# Designing a minibinder against PhoU, mutation by mutation

The target is PhoU, the accessory protein of the phosphate-specific transport system. Its site for the binder is a mostly helical surface, where a hydrophobic patch is bordered by polar and charged side chains, many of them arginines.

Target sequence: MHEIFLDELKKLNTQFMEMGVQVNELIDKGTRSFVDHNKKMAQEMIEQDKVVAKEAITIEKKALDLMALQQPVATDFRVVISILKATTDLERIGENANSIAVETVRVKGNPRIPDVEEIISRMTHQVRTMLIKVLTAYVQDDEKTAREMLDGHADVHYDYRKARKMIIDGVKKDPNVAVASASYFVIIRLLERISDHIVNLASWVIYKSSGDLFELINSEKETSEKETKEEAPKKSKKTKKK

Starting minibinder, 77 residues: MASEIIFSIFPIILAFLFGPYGHRSSSFLKFIYNSLSSIEFSFSDLSDDDKENLEIFMELVEELMEEEEEEEKKKKK

Predicted complex (target, then binder):
């Protein structure tokens, strides 16, 4: 009985890793389509936006079947819950990557700011490196690496603020870049959100190993009615709430 | 029509906020934020991508509003 559970879990981890690799390629393609002005590549990504969602559903169904048929307890239960939650974060990353491709279509041939696009390329490299690192930690049950990654999004947040300032200064200097700058603000926020979801993936590595639950970074709409109390006791540098 | 209006408005808002005659008081930024929020509430048929972009622009305006409020408090001292 436990042998069947471990065999099915191994298949789930393989599917999860394959989904993660697909999502990492979507991040690359989304940014390259934008910086290379490649509308065709962006349209191809947008047309295939259901692929990641279908993979997520497949993993979720297998995980729920595994819970129903094997009735895992304790650590085994946490492993199944962890992969369900981690799959949700991967799906969100894929959705954010596709949204970057949409901006390629919207910006068209309007004037651009090359220095901002260099920062966007750097942010993309940062989040792709982070994603591979956390996926490796997830499959290897590397809790130590996952704990080190809990504030690993700080460099992406720094580049977000740097790009934001550069965009503002660029519009001030030349209002003709305002159209491209609207897309830049969307893209840098999406890359920042991707980094936050990667930190959530690290939290799921820790959860399945030790049972510790961390407050997840919520960068989605659910917090739009959220208290605008950025209180002075906002002490956690590892879990920022917007 | 709502999505075309939104993407026509955002570049205009950016050019106005950051251009040579920019008006960036915290009260004006609050007006912009509330106007964007009204669009989200009033247009329930927005696509998911349009809602996401609207939320991102509201987050940007909120960041700027908080920074401007801090600057205004410092100037009053």
């Amino acid at each position: 009985m436990h042998e069947i559970f471990l065999d099915e879990l191994k298949k789930l981890n393989t599917q999860f890793m394959e989904m993660g690799v697909q999502v990492n390629e979507l991040i690359d393609k989304g940014t390259r389509s934008f910086v290379d002005h490649n509308k065709k590549m962006a349209q191809e990504m947008i047309e295939q936006d259901k692929v990641v969602a279908k993979e997520a559903i497949t993993i979720e169904k297998k995980a729920l079947d595994l819970m129903a048929l094997q009735q895992p307890v304790a650590t085994d239960f946490r492993v199944v819950i962890s992969i369900l939650k981690a799959t949700t974060d991967l799906e969100r990353i894929g959705e954010n990557a596709n949204s970057i491709a949409v901006e390629t279509v919207r910006v068209k041939g309007n004037p651009r700011i090359p220095d901002v696009e260099e920062i966007i390329s750097r942010m993309t490299h940062q989040v792709r490196t982070m994603l591979i690192k956390v996926l490796t930690a997830y499959v290897q049950d590397d809790e130590k690496t996952a704990r080190e990654m809990l504030d690993g999004h700080a460099d992406v947040h720094y580049d977000y603020r740097k790009a934001r300032k550069m965009i503002i200064d660029g519009v001030k200097k030349d209002p003709n870049v305002a159209v491209a700058s609207a897309s830049y603000f969307v893209i840098i926020r999406l890359l920042e959100r991707i980094s936050d979801h990667i930190v959530n993936l690290a939290s799921w590595v820790i959860y399945k190993s030790s049972g510790d639950l961390f407050e997840l970074i919520n960068s989605e709409k659910e917090t739009s009615e959220k208290e605008t109390k950025e209180e002075a006791p906002k002490k956690s540098k590892k879990t920022k709430k917007k | 029509m709502a999505s075309e209006i939104i993407f026509s408005i955002f570049p205009i808002i950016l050019a106005f906020l950051f251009g040579p005659y920019g008006h960036r008081s915290s009260s004006f930024l609050k007006f912009i934020y509330n106007s964007l929020s009204s669009i989200e509430f009033s247009f329930s048929d927005l696509s998911d991508d349009d809602k996401e972009n609207l939320e991102i622009f509201m987050e940007l305006v909120e960041e700027l509003m908080e920074e401007e409020e801090e600057e205004e408090k410092k100037k009053k001292k």

All structures and binding effects described here come from computation, not from experiment.

At the start, binder helix 1 lays P11, L14 and F18 along the target's nonpolar surface between I168 and F185. Helix 3 adds I56, F57 and L60, and its acidic residues pair with target R106, R164, R189 and R193. Each trial mutates the parent sequence, meaning the best design so far, and is compared with it.

## Trial 1: N53R

Problem: Binder N53, in helix 3, becomes arginine. What happens?

Solution: Predicted affinity rises, and N53R enters the parent sequence. The asparagine hydrogen-bonds to target E103 and rests on V186. The arginine forms a salt bridge with E103 and lies against target R106. The new charge pair probably outweighs the repulsion between the neighboring arginines.

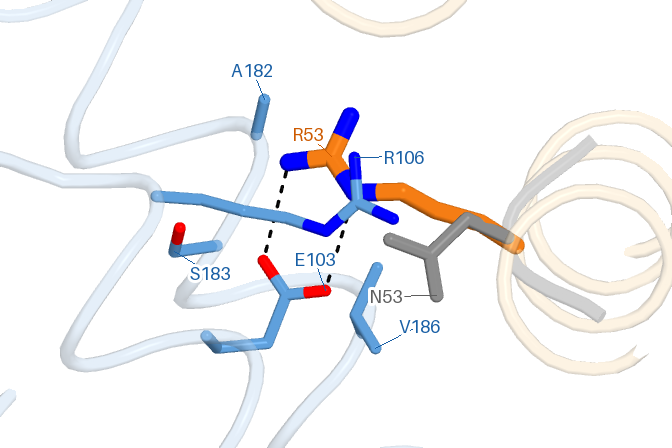
N53R, with the old side chain in gray, the new one in orange, and target E103, R106, A182, S183 and V186 in blue. Dashes in these pictures mark polar contacts in a single prediction; the text follows the consensus of the predictions, so the two can differ.

## Trial 2: G19I/Y33N

Problem: What follows from G19I in a loop together with Y33N in helix 2?

Solution: Predicted affinity falls sharply, so the pair is discarded. G19 grazes target V171 and K172, and Y33 grazes E227. Neither replacement keeps a lasting contact, and the binder shifts on the target. The loop may need glycine's backbone freedom, but the effects of the two mutations cannot be separated.

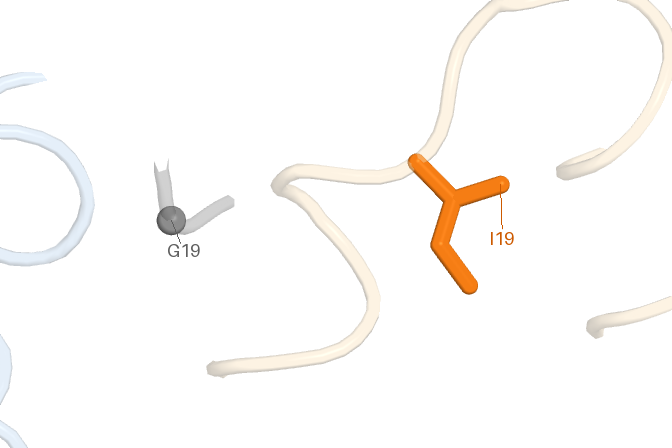
G19I, with the old binder laid onto the new pose and no target residue near enough to draw.

## Trial 3: E40Y/E63D

Problem: How does the design fare with E40Y in helix 2 and E63D in helix 3?

Solution: It ranks about the same, and the parent sequence stays. Position 40 has no stable contact either way. E63 hydrogen-bonds to target Y160 and forms salt bridges with R164 and R189, whereas the shorter aspartate only brushes Y160, R164 and K237. The contacts do not explain why this loss costs so little.

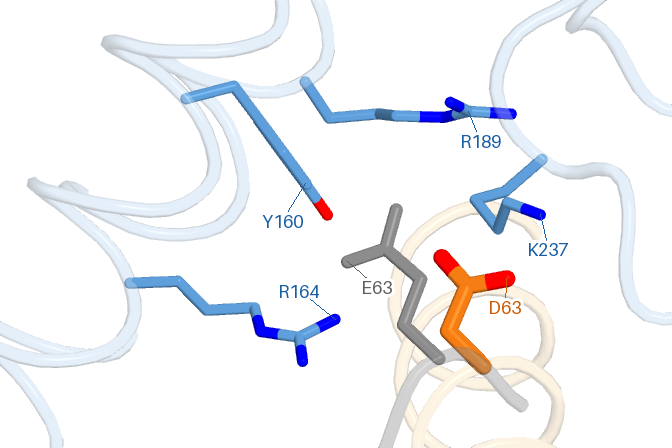
E63D beside target Y160, R164, R189 and K237.

## Trial 4: K75E

Problem: K75E reverses a charge near the end of helix 3. Does it matter?

Solution: The mutation is predicted to be harmless, but brings no gain and is not kept. Neither side chain engages the target, which probably explains the indifference.

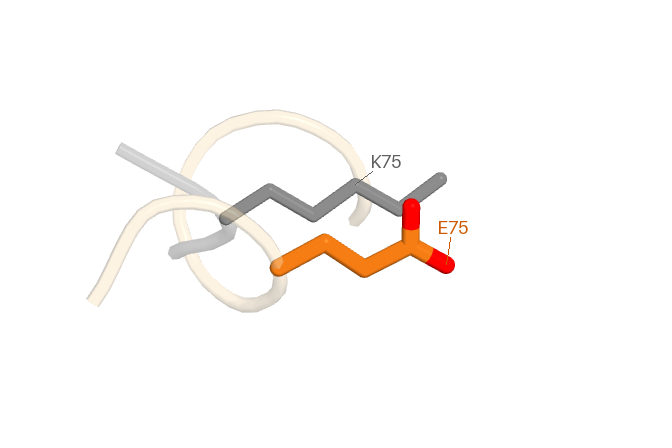
K75E, with no target residue within drawing distance.

## Trial 5: E59Q/L64F

Problem: In helix 3, E59Q removes a charge and L64F adds a ring. What is the net effect?

Solution: Predicted affinity holds level, and neither mutation is adopted. Q59 replaces the salt bridges to target R189 and R193 with hydrogen bonds. F64 settles against R164 and I168, where leucine only skims I168. Elsewhere, binder F18 leaves target F185, and binder E52 loses its salt bridge to R193. Gains and losses may cancel.

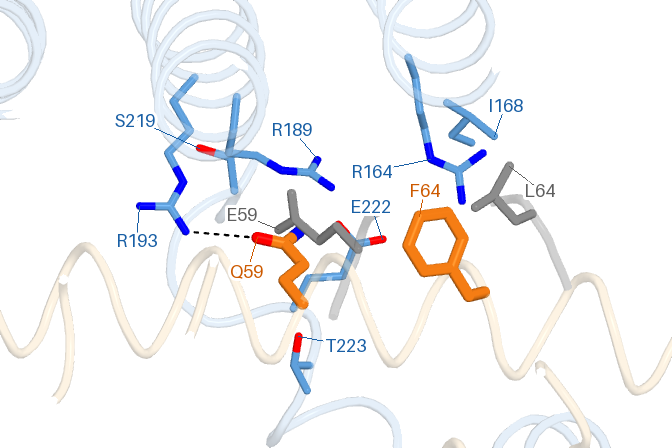
E59Q/L64F among target residues including R164, I168, R189 and R193.

## Trial 6: F57H

Problem: What does F57H, a more polar ring in helix 3, do?

Solution: The rank is essentially unchanged, so F57 remains. Phenylalanine covers target A182, F185 and V186. Histidine keeps only A182 but also hydrogen-bonds to its backbone, which may make up for the lost nonpolar contact.

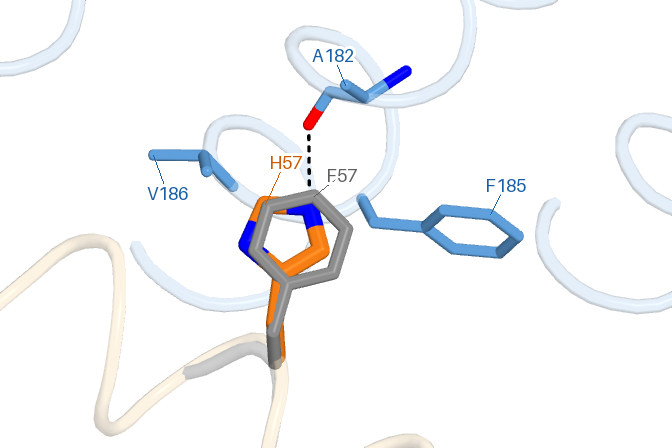
F57H near target A182, F185 and V186, with the old binder superposed on the new pose.

## Trial 7: E55D/E62N

Problem: E55D/E62N shortens two side chains in helix 3. How does the prediction respond?

Solution: The pair is expected neither to help nor to hurt, and is set aside. These positions make no persistent contact with the target before or after, so there seems little to lose.

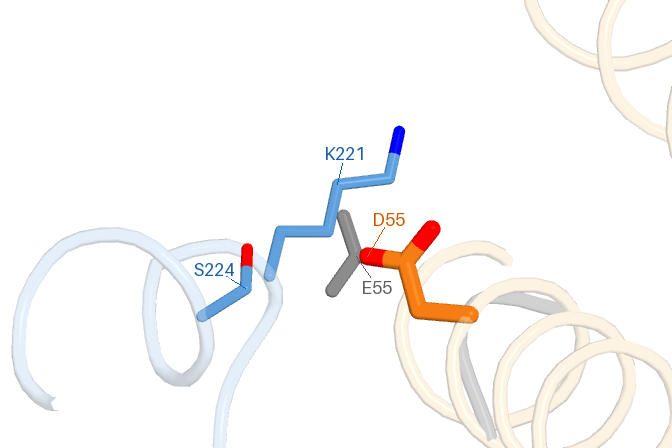
E55D with target K221 and S224.

## Trial 8: P11F/E59D

Problem: What comes of combining P11F in helix 1 with E59D in helix 3?

Solution: The variant is predicted to bind more weakly and is dropped. P11 nestles against target A178, V179 and A182, while F11 finds no stable contact. The binder shifts, its F7 leaving target R106 and its L14 leaving S181 and A182. D59 still pairs with R193 but no longer with R189. The ring may be too bulky for proline's place, though the shorter acid could also contribute.

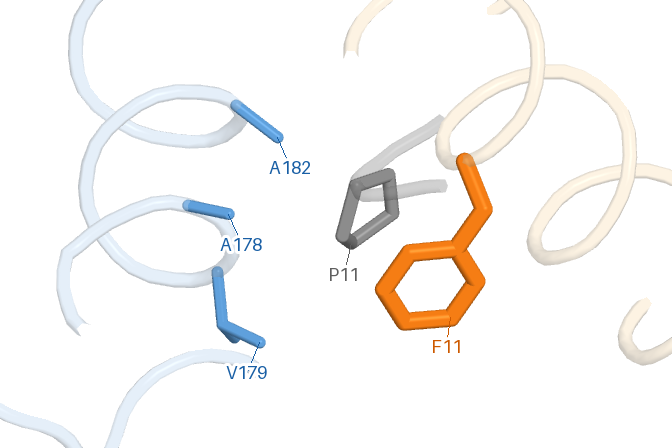
P11F with target A178, V179 and A182.

## Trial 9: I56V

Problem: I56V trims one carbon from a helix 3 side chain. Where does it rank?

Solution: It ranks lower, and I56 stays. Isoleucine touches target V186, R189, L190 and R193, but valine reaches only V186 and R189. Since this is the sole mutation, the extra carbon appears to fill useful space against the target helix.

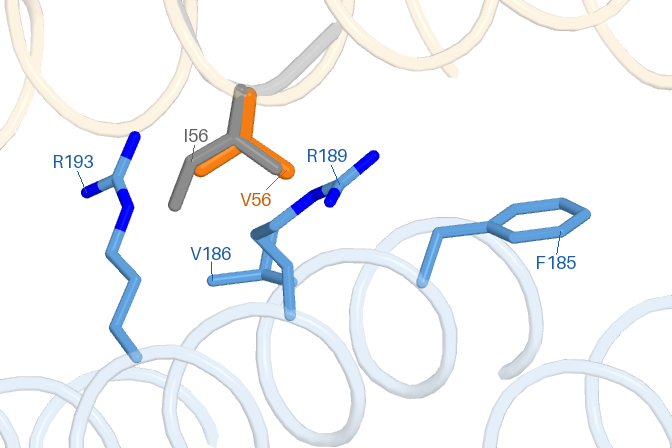
I56V near target F185, V186, R189 and R193, with the old binder overlaid on the new pose.

## Trial 10: L14I/F41K

Problem: How do L14I in helix 1 and F41K in helix 2 affect the design?

Solution: It is predicted to bind more tightly, and both mutations join the parent sequence. I14 keeps leucine's contacts with target S181, A182 and F185 and adds V171 and A178. Branching closer to the backbone may suit this patch better. Position 41 has no lasting contact in either form, yet an indirect contribution from F41K cannot be excluded.

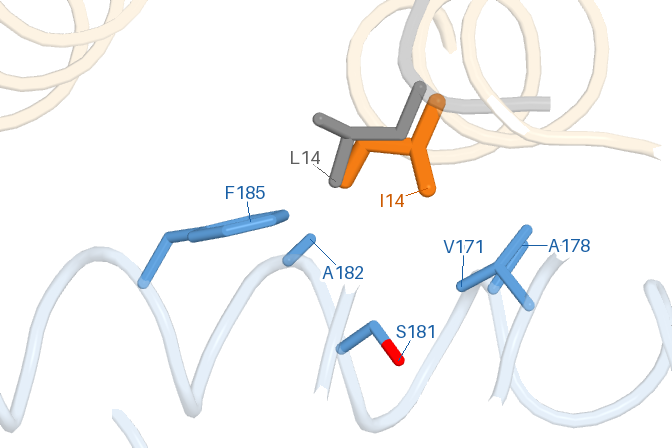
L14I with target V171, A178, S181, A182 and F185.

## Trial 11: D48M/L60A

Problem: Helix 3 receives D48M/L60A. What is the result?

Solution: The design ranks far lower and is rejected. Position 48 holds no contact as either residue. L60 lies against target R164 and F185, while alanine hardly reaches R164 and misses F185. A gap in the hydrophobic interface is the likely cause, although L60A is not tested alone.

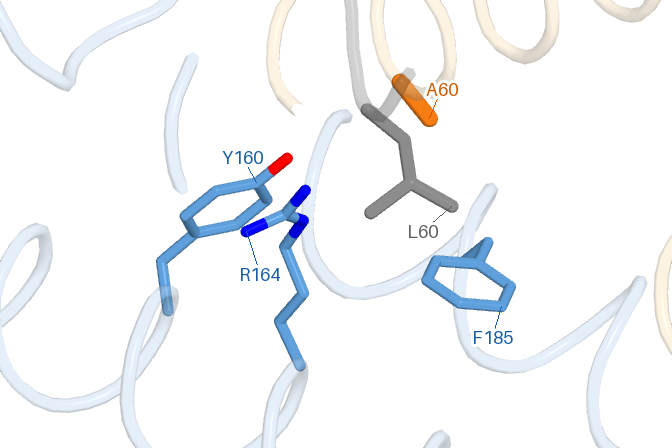
L60A facing target Y160, R164 and F185.

## Trial 12: E55D

Problem: What does E55D in helix 3 do on its own?

Solution: Predicted affinity stays about where it is, and E55 is retained. As in trial 7, neither acid has a regular partner on the target, so length seems unimportant here.

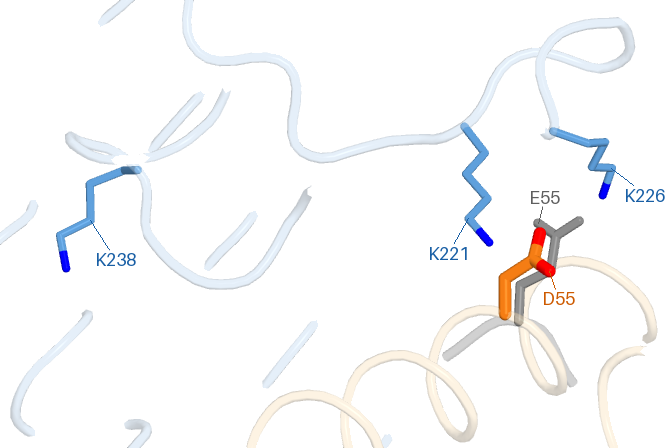
E55D with target K221, K226 and K238.

## Trial 13: E52Q/K77Q

Problem: What if E52Q in helix 3 and K77Q at the C-terminus each remove a charge?

Solution: The pair is predicted to be harmless, though it is not carried forward. Q52 keeps the hydrogen bond to target S99 and gives up the salt bridge to R193, suggesting that this bridge is dispensable. Position 77 stays free of the target.

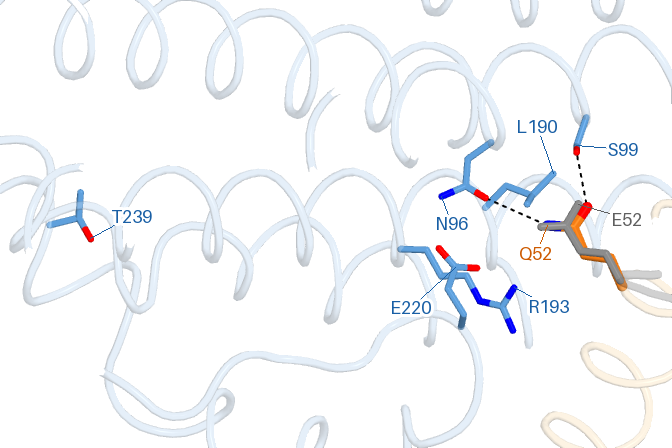
E52Q among target residues including N96, S99, L190 and R193.

## Trial 14: A15Q/R53Q

Problem: A15Q/R53Q places glutamines in helices 1 and 3. How does it compare?

Solution: It is expected to hurt greatly, and the parent sequence stands. A15 only skims the target, whereas Q15 presses on P175 and A178 and hydrogen-bonds to the P175 backbone. Q53 hydrogen-bonds to R106 and touches V186, but the salt bridge to E103 disappears. Binder P11 also loses target A182. Given trial 1, the missing bridge is a plausible cause, though a polar residue at 15 may add to the cost.

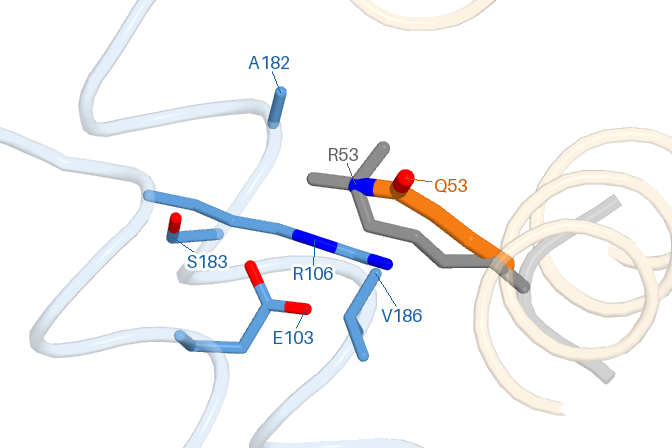
R53Q with target E103, R106, A182, S183 and V186.

## Trial 15: F7Q/A15I

Problem: What happens when helix 1 takes F7Q/A15I?

Solution: Predicted affinity rises, and both mutations are kept. Q7 leans on target R106 as phenylalanine does, and I15 turns alanine's faint touch on A178 into firm packing. Binder R53 gains a hydrogen bond to target S183 and contact with V186, while P11 loses A182. Isoleucine may suit the nonpolar surface and glutamine the charged rim, but neither can be credited alone.

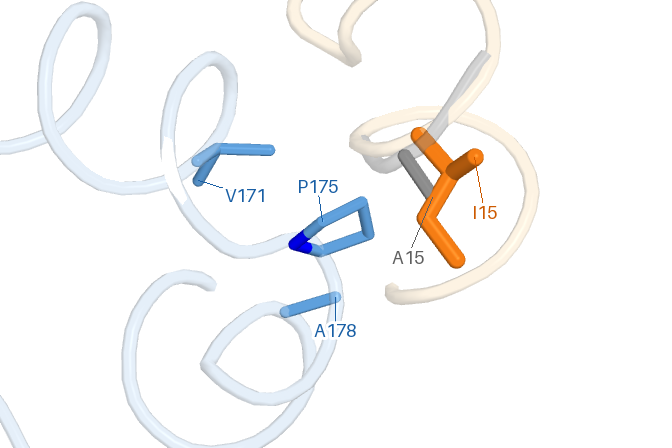
A15I beside target V171, P175 and A178.

## Trial 16: Y33R/S35T

Problem: How does Y33R/S35T in helix 2 fare?

Solution: It ranks level with the parent sequence and is not adopted. Neither position holds on to the target before or after. This tolerance at 33 hints that G19I is the costlier mutation in trial 2, although arginine and asparagine need not behave alike.

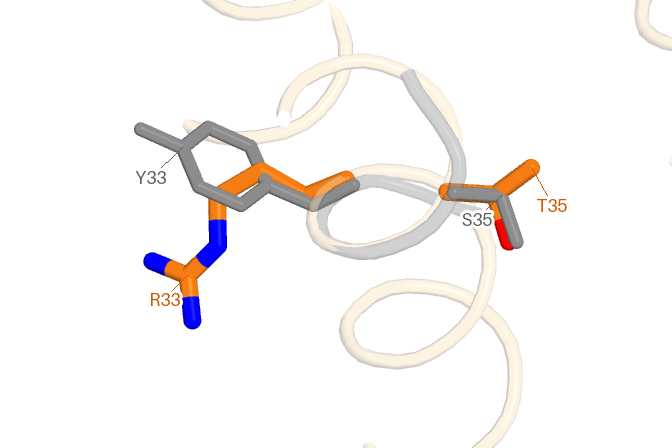
Y33R/S35T, with no target residue close enough to show.

## The resulting design

The best design comes from trial 15 and carries F7Q/L14I/A15I/F41K/N53R. It ranks far higher than the start, and its interface is predicted with confidence.

Final sequence: MASEIIQSIFPIIIIFLFGPYGHRSSSFLKFIYNSLSSIEKSFSDLSDDDKERLEIFMELVEELMEEEEEEEKKKKK

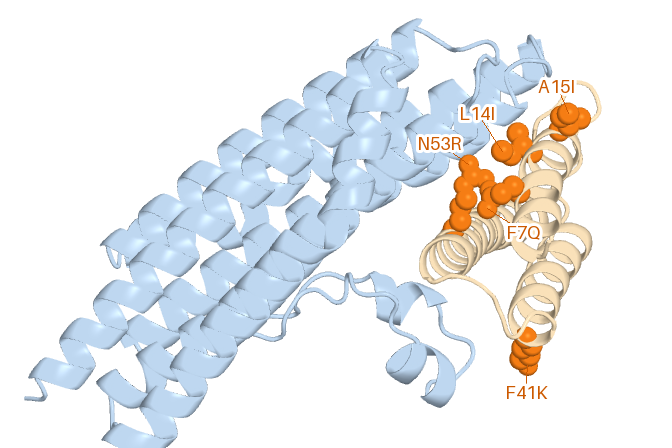
The final complex, with the target in pale blue, the binder in pale orange and the side chains that differ from the start as orange spheres.

## What PhoU wants from a binder

The predictions favor closely fitted nonpolar side chains over the target's hydrophobic patch. From binder helix 1, P11, I14, I15 and F18 together cover target I168, V171, A178, V179, A182 and F185. From helix 3, I56, F57 and L60 cover F185, V186 and L190. Position 56 does better with isoleucine than valine, position 60 appears to need leucine's bulk, and position 57 tolerates histidine.

At the rim, the predictions favor arginine at binder position 53, paired with target E103. Binder D50, E52, E59, E63 and E67 complement the target's arginines, although variants that give up the salt bridges at 52, 59 or 63 can rank just as well.

The mutations to avoid are those that shrink 56 and, on the less certain evidence of paired mutations, those that shrink 60, put bulk at P11 or G19, or place glutamines at 15 and 53. Trials confined to positions away from the target leave predicted affinity about the same.